The target was an EthD domain-containing protein. Its binding site combined a largely helical stretch with neighboring loops and part of a strand, and the binder was a nanobody of 124 residues.

Target sequence: MTVNATVLYPTEADATFDLDYYLKTHMPLVSKNWSKYGLKSWQVIQYQTAPDGSKPYNIGALLTWESADGLKNALAGEEAATVFGDVPNFSNKSPIFIAGDIVGTS

Starting nanobody: EVQLLESGGGEVQPGGSLRLSCAASGFTLSNYVMSWYRQAPGKQREWVSTILLPTLTKYAESVKGRFTISRDNAKNTLYLQMSSLRAEDTAVYYCARGKKGIKHPKEPGGYDVWGQGTLVTVKP

A model of the two together, with the target as the first chain:
């Protein structure tokens, strides 16, 4: 069963985020290191202000994986340090990392 | 100025527990790969544990099941909870901040900031 991993970077007054680096360097590095574990695709979202005026997250990434085991193995692998060790090159804030089964599509 | 400051070391009997703290200043601790290392008398500094995310932690085989790395983002502090302590755990314990782009958290050369260390002595 395919799974999604979602990575979210918060909107905070002192938060900085280098989107160009993220798109051109970080996400390709993620693909290079994690494709062998079944990472199929990624989408990066630059969030808009919600209708209520809030914006709890600035940048998100949606990662689609072939299986839960693939994601588990990627996180357990040595490459995880490379992926998460790159964060200070584009963000001064730690991401939130959540995941779950994709239980519906259109 | 970027600094790491360990505390919480002391003497303990075998089977006992201690909680080490590492206060970070001058940077956001949670943004970096963070590790604990230890150095016993006459030995090389050895890797103990690394935290990548609150739910993604790695441990040396010799401490698995006995030690827990964690962090408190609000306090900008890294922790090492040690239980079931043994004489071989006697060492100076160091926290370390990984360089940007660190690839090998088990290699001490991957770290650019080190604390002064805190001594843990497990009595025979």
């Amino acid at each position: 069963m395919t799974v999604n991993a979602t990575v979210l970077y918060p909107t905070e007054a002192d938060a900085t985020f280098d989107l160009d680096y993220y798109l051109k360097t970080h996400m390709p590095l993620v693909s290079k290191n994690w494709s062998k574990y079944g990472l199929k695709s990624w989408q990066v979202i630059q969030y808009q202000t919600a209708p209520d005026g809030s914006k709890p997250y600035n940048i998100g990434a949606l990662l689609t994986w072939e299986s839960a085991d693939g994601l588990k193995n990627a996180l357990a692998g040595e490459e995880a340090a490379t992926v998460f060790g790159d964060v200070p090159n584009f963000s001064n804030k730690s991401p939130i990392f959540i995941a779950g089964d994709i239980v519906g599509t259109s | 100025e970027v600094q790491l400051l360990e505390s919480g070391g002391g003497e303990v009997q075998p089977g006992g527990s201690l909680r080490l703290s590492c206060a970070a200043s001058g940077f956001t601790l949670s943004n970096y790969v963070m590790s604990w290392y230890r150095q016993a008398p006459g030995k090389q500094r050895e890797w103990v544990s690394t935290i990548l995310l609150p739910t993604l932690t790695k441990y040396a085989e010799s401490v698995k099941g006995r030690f827990t790395i964690s962090r408190d983002n609000a306090k900008n502090t890294l922790y090492l909870q040690m239980s079931s302590l043994r004489a071989e755990d006697t060492a100076v314990y160091y926290c370390a901040r990984g360089k940007k782009g660190i690839k090998h958290p088990k290699e001490p050369g991957g770290y650019d900031v080190w604390g002064q260390g805190t001594l843990v002595t497990v009595k025979p």

Nothing was measured: all structures and effects on binding were predicted by a model. Numbering runs sequentially along each chain rather than following an antibody scheme. Every edit was made to the nanobody, and each step was compared with the working design, the best one up to that point.

## Step 1: position 105

The edit P to E at position 105, in CDR3, was predicted to improve binding over the starting design. Glutamate rested against target A81 just as proline had, while nearby binder K103 gained a backbone hydrogen bond to target T82. Removing the rigid proline may have let the loop settle differently. E105 was carried forward.

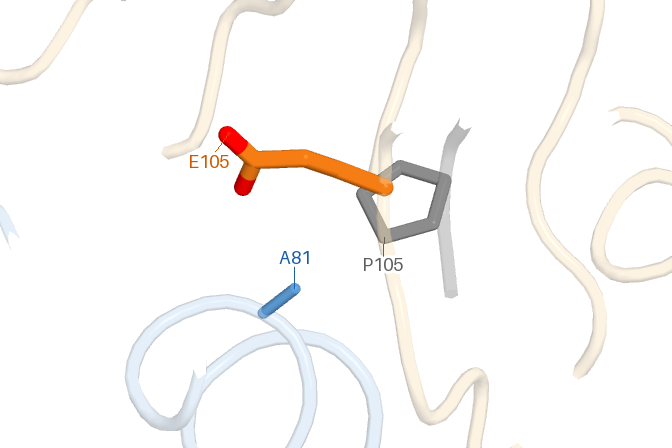
P to E at position 105 beside target A81, with the old side chain gray, the new one orange and the target blue. The close-ups each come from a single predicted structure, whose polar contacts are dashed; some don't hold up in repeat predictions, and the text doesn't count them.

## Step 2: position 100

Against the working design, K to Y at position 100 in CDR3 gave far worse predicted binding. Lysine had lain against target P88 and N89, whereas the tyrosine variant could not be placed reliably, leaving no contacts to explain the loss. Lysine stayed.

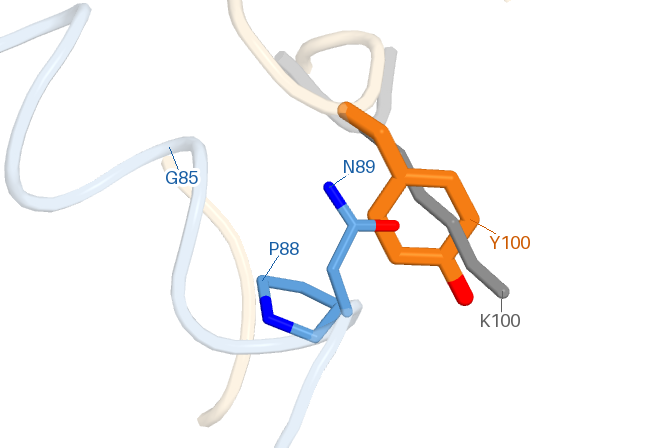
K to Y at position 100, with target G85, P88 and N89.

## Step 3: positions 31 and 52

Combining N to Y at position 31 in CDR1 with L to M at position 52 in CDR2 made a much weaker predicted binder. Asparagine had hydrogen-bonded to the backbone of target S91; tyrosine bonded to that of N92 instead. Methionine kept leucine's contacts with target A80, A81 and F84. Neither edit could be blamed alone, and both were dropped.

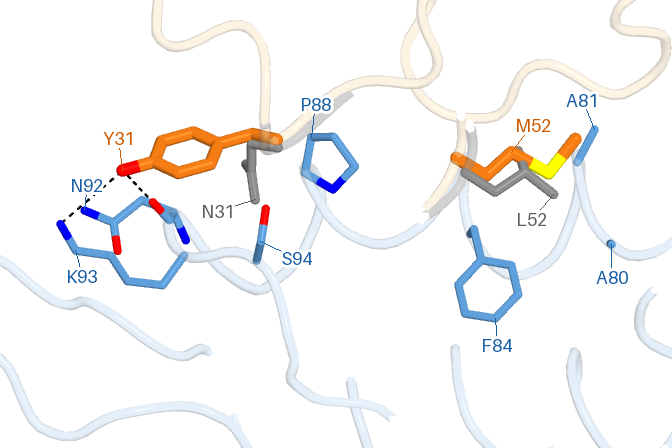
N to Y at position 31 and L to M at position 52, with target A80, A81, F84, N92 and K93.

## Step 4: position 53

With L to W at position 53 in CDR2, the nanobody was modelled to bind far more loosely. Leucine had touched target F84 and F97, but tryptophan kept only F97. New hydrogen bonds formed from CDR1, while those from binder K58, R71 and K103 to target L75, S94 and T82, respectively, disappeared. The large ring may have shifted the whole interface, and it was not kept.

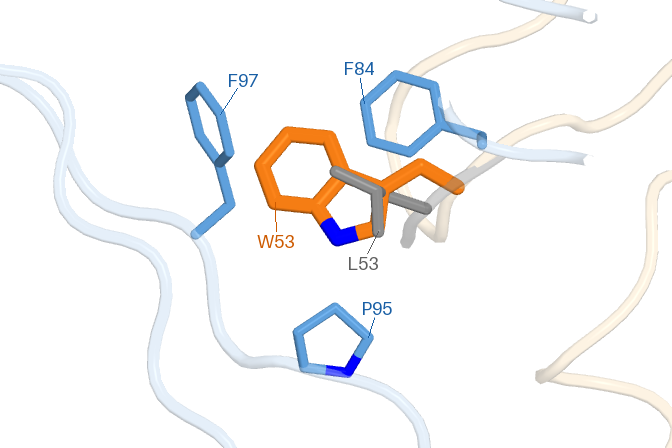
L to W at position 53, with target F84, P95 and F97.

## Step 5: positions 52 and 102

Given L to F at position 52 and I to T at position 102 in CDR3, the variant was expected to fall far short of the working design. Phenylalanine met the same target residues as leucine: A80, A81 and F84. Isoleucine had grazed target A81, T82 and G85, and threonine grazed only T82. These small differences did not explain so large a loss. Both edits were discarded.

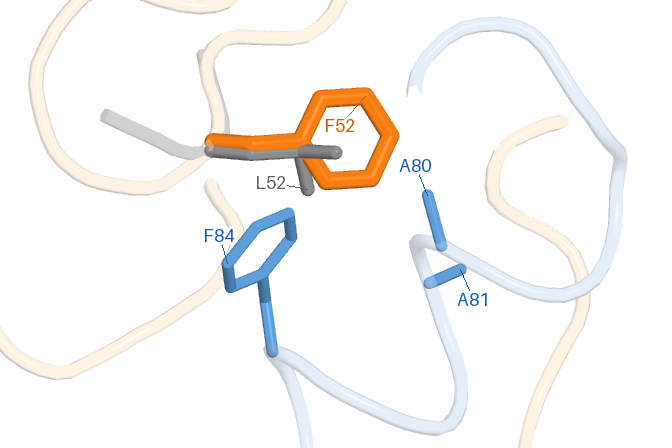
L to F at position 52, with target A80, A81 and F84.

## Step 6: position 104

The edit H to S at position 104 in CDR3 was predicted to favor complex formation. Histidine had only brushed target E78, and serine brushed both E78 and A81. Binder I102 gained a backbone hydrogen bond to target T82, while binder G101 lost its bond to target G85. A smaller polar residue perhaps let the loop sit better against the helix. S104 joined the working design.

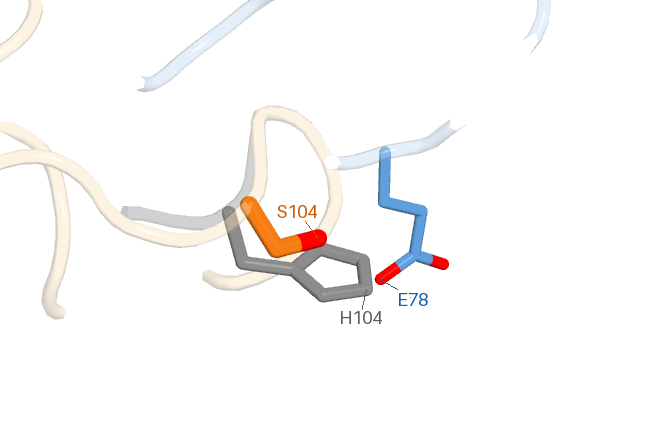
H to S at position 104, with target E78.

## Step 7: positions 33 and 102

Together, V to H at position 33 in CDR1 and I to F at position 102 sharply reduced predicted binding. Histidine replaced valine's faint contacts with hydrogen bonds to the backbone of target F84 and G85. Phenylalanine leaned on target A81 but lacked the bond to T82. Elsewhere, binder N31 lost its hydrogen bonds and binder Y32 left target P88, so the new contacts may have come at the expense of better ones. Neither edit was retained.

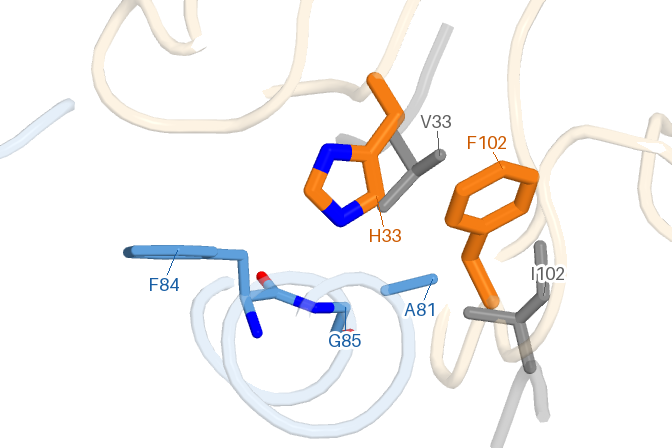
V to H at position 33 and I to F at position 102, with target A81, F84 and G85.

## Step 8: positions 56 and 102

The pair L to S at position 56 in CDR2 and I to A at position 102 was computed to be far worse than the working design. Leucine had covered target L75 and F84, and the isoleucine backbone had bonded to target T82. The variant had no dependable modelled arrangement. Lost hydrophobic surface was a plausible but unconfirmed cause, and the pair was set aside.

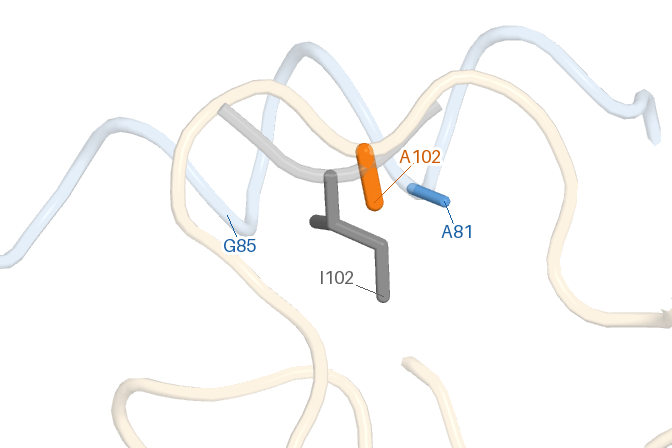
I to A at position 102, with target A81 and G85.

## Step 9: positions 32 and 53

The variant with Y to D at position 32 in CDR1 and L to V at position 53 was a much weaker binder in the prediction. Aspartate scarcely reached target P88, where tyrosine had rested. Valine kept target F84 and P95 but lost F97. Either shortening could have loosened the fit, and both edits were dropped.

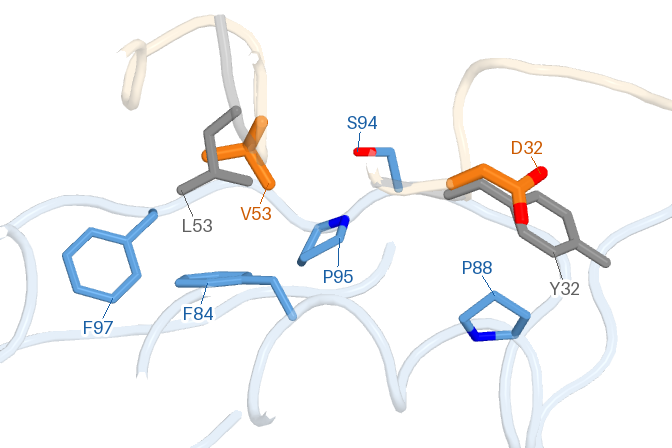
Y to D at position 32 and L to V at position 53, with target F84, P88, P95 and F97.

## Step 10: positions 102 and 103

The sequence containing I to Y at position 102 and K to Y at position 103 was predicted to bind much less tightly. Both original residues had made backbone hydrogen bonds to target T82, which the tyrosines only skimmed. Two bulky rings may have displaced the loop, even though binder G101 regained its bond to target G85. The working design stood.

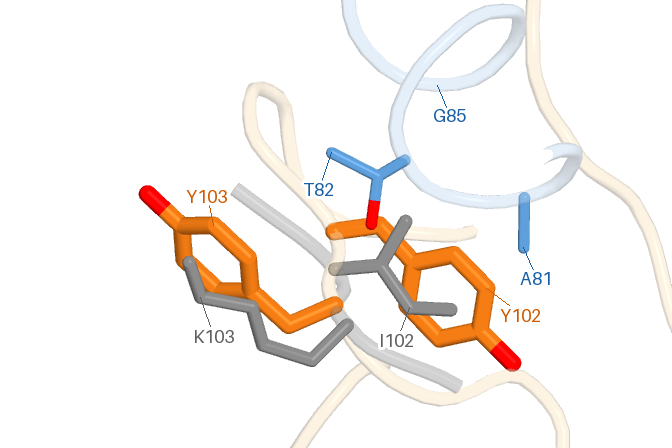
I to Y at position 102 and K to Y at position 103, with target A81, T82 and G85.

## Step 11: position 31

With N to W at position 31, binding was expected to fall well below that of the working design. Asparagine's hydrogen bonds to the backbone of target S91 and K93 gave way to a bond to that of N92. Tyrosine had made a similar switch in step 3, suggesting that a small amide suited this target loop better than a ring. Asparagine stayed.

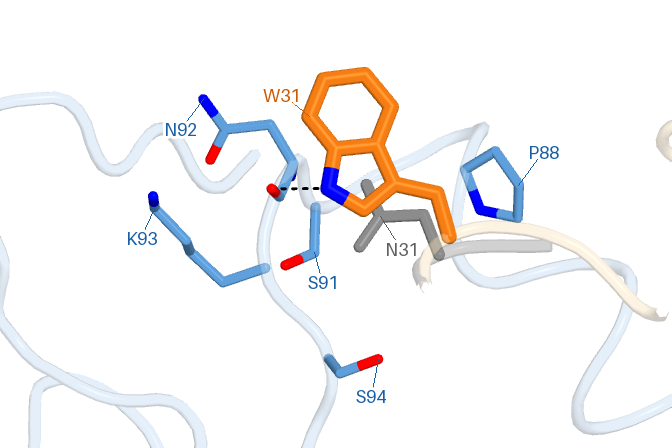
N to W at position 31, with target S91, N92 and K93.

## Step 12: position 33

The edit V to P at position 33 left predicted complex formation about the same. Valine had lightly touched target A81, F84 and G85, and proline sat more firmly on G85. Binder N31 and K103 lost hydrogen bonds, however, so gains and losses may have cancelled. The edit was not carried forward.

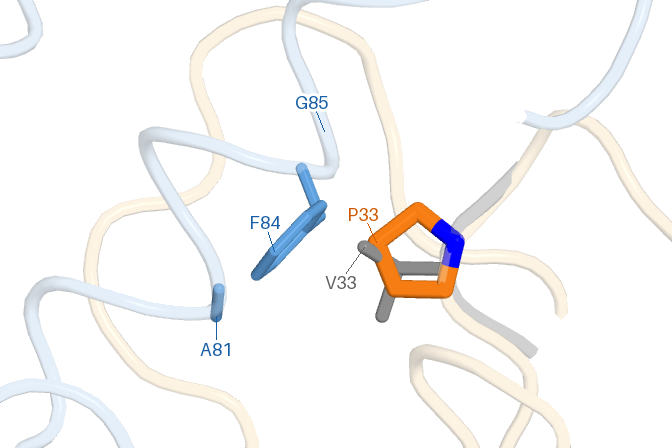
V to P at position 33, with target A81, F84 and G85.

## Step 13: positions 32 and 100

Making both Y to K at position 32 and K to P at position 100 improved predicted binding. The new lysine kept tyrosine's contact with target P88. Proline gave up the old lysine's hold on target P88 and N89, merely grazing G85 and N89. Binder I102 and S104 settled against target A81 and E78, respectively, although some hydrogen bonds were lost elsewhere. This step alone could not divide the credit, and both edits entered the working design.

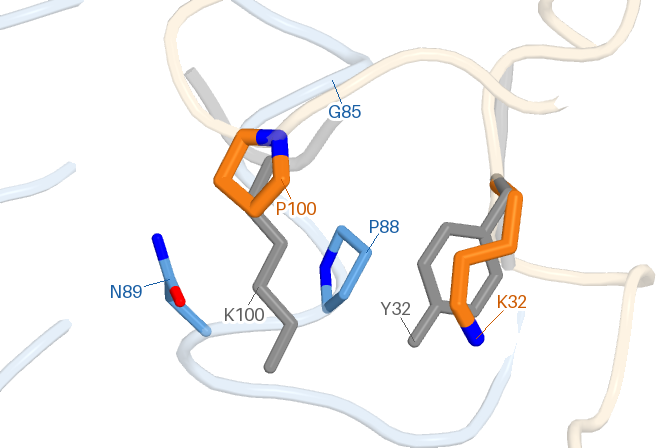
Y to K at position 32 and K to P at position 100, with target G85, P88 and N89.

## Step 14: position 104

Compared with the working design, S to D at position 104 gave worse computed binding. Serine by now hydrogen-bonded to target E78, whereas aspartate placed a negative charge beside that acidic side chain. Repulsion and the lost bond probably explained the decline. Serine was retained.

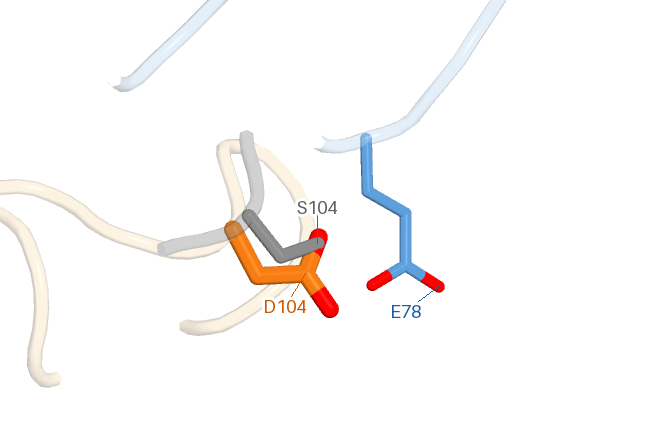
S to D at position 104, with target E78.

## Step 15: position 100

The reversal P to K at position 100 produced a binder predicted to be about as effective as the working design. Lysine restored the contacts with target P88 and N89 without evident benefit. This variant differed from the design before step 13 only by K32, which pointed to that residue as the main source of the earlier gain. Proline stayed.

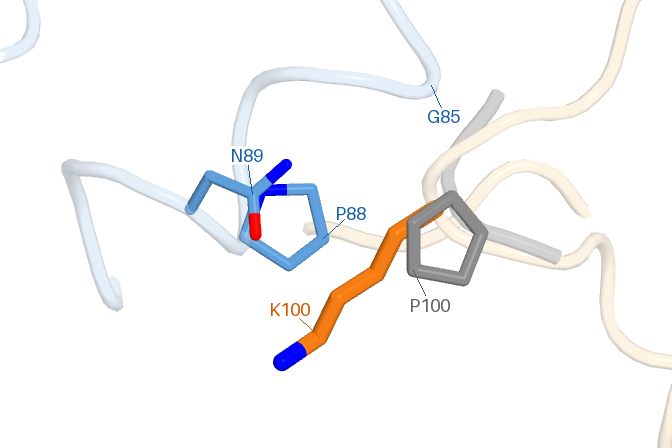
P to K at position 100, with target G85, P88 and N89.

## Step 16: position 53

Carrying L to K at position 53, the nanobody was modelled to bind far more loosely. Lysine still reached target F84 and F97 but lost P95, and binder framework residue R71 lost its hydrogen bond to target S94. Placing a charge in this nonpolar patch was probably costly. Leucine was kept.

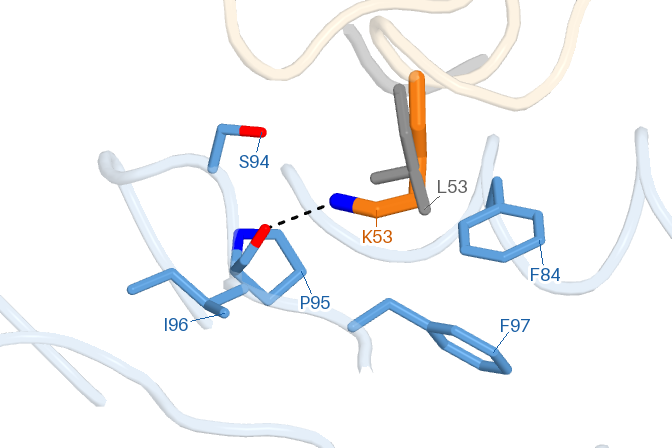
L to K at position 53, with target F84, S94, P95 and F97.

## The final design

The best design came from step 13 and was predicted to bind far better than the start. It carried Y to K at position 32, K to P at position 100, H to S at position 104 and P to E at position 105.

Final nanobody: EVQLLESGGGEVQPGGSLRLSCAASGFTLSNKVMSWYRQAPGKQREWVSTILLPTLTKYAESVKGRFTISRDNAKNTLYLQMSSLRAEDTAVYYCARGKPGIKSEKEPGGYDVWGQGTLVTVKP

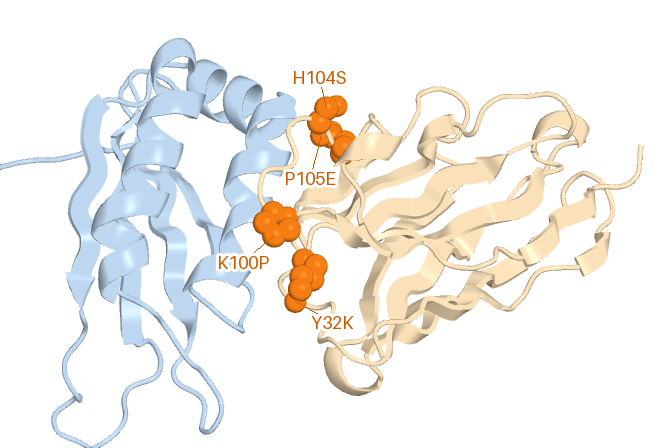
The final complex, with the target pale blue, the binder pale orange and side chains that differ from the start as orange spheres.

## What this target wants

The predictions favored a hydrophobic center, with binder leucines 52, 53 and 56 gathered around target F84. The evidence was clearest at position 53, where bulky tryptophan and charged lysine each fared badly alone. Around this center, the favored design made hydrogen bonds from binder N31 and K58 to the target backbone, from binder R71 to target S94, and from the binder I102 backbone to target T82. Positions 52, 56 and 102 were changed only in paired edits, and 58 and 71 never, so their individual needs remained less certain.

Elsewhere on the binder, the predictions favored lysine at 32 against target P88, a small neutral polar residue at 104 beside target E78, and glutamate over proline at 105. Position 100 accepted lysine or proline, and position 33 valine or proline. The predictions argued against large aromatic rings at 31, 53 and 100, a positive charge at 53, and a negative charge at 104.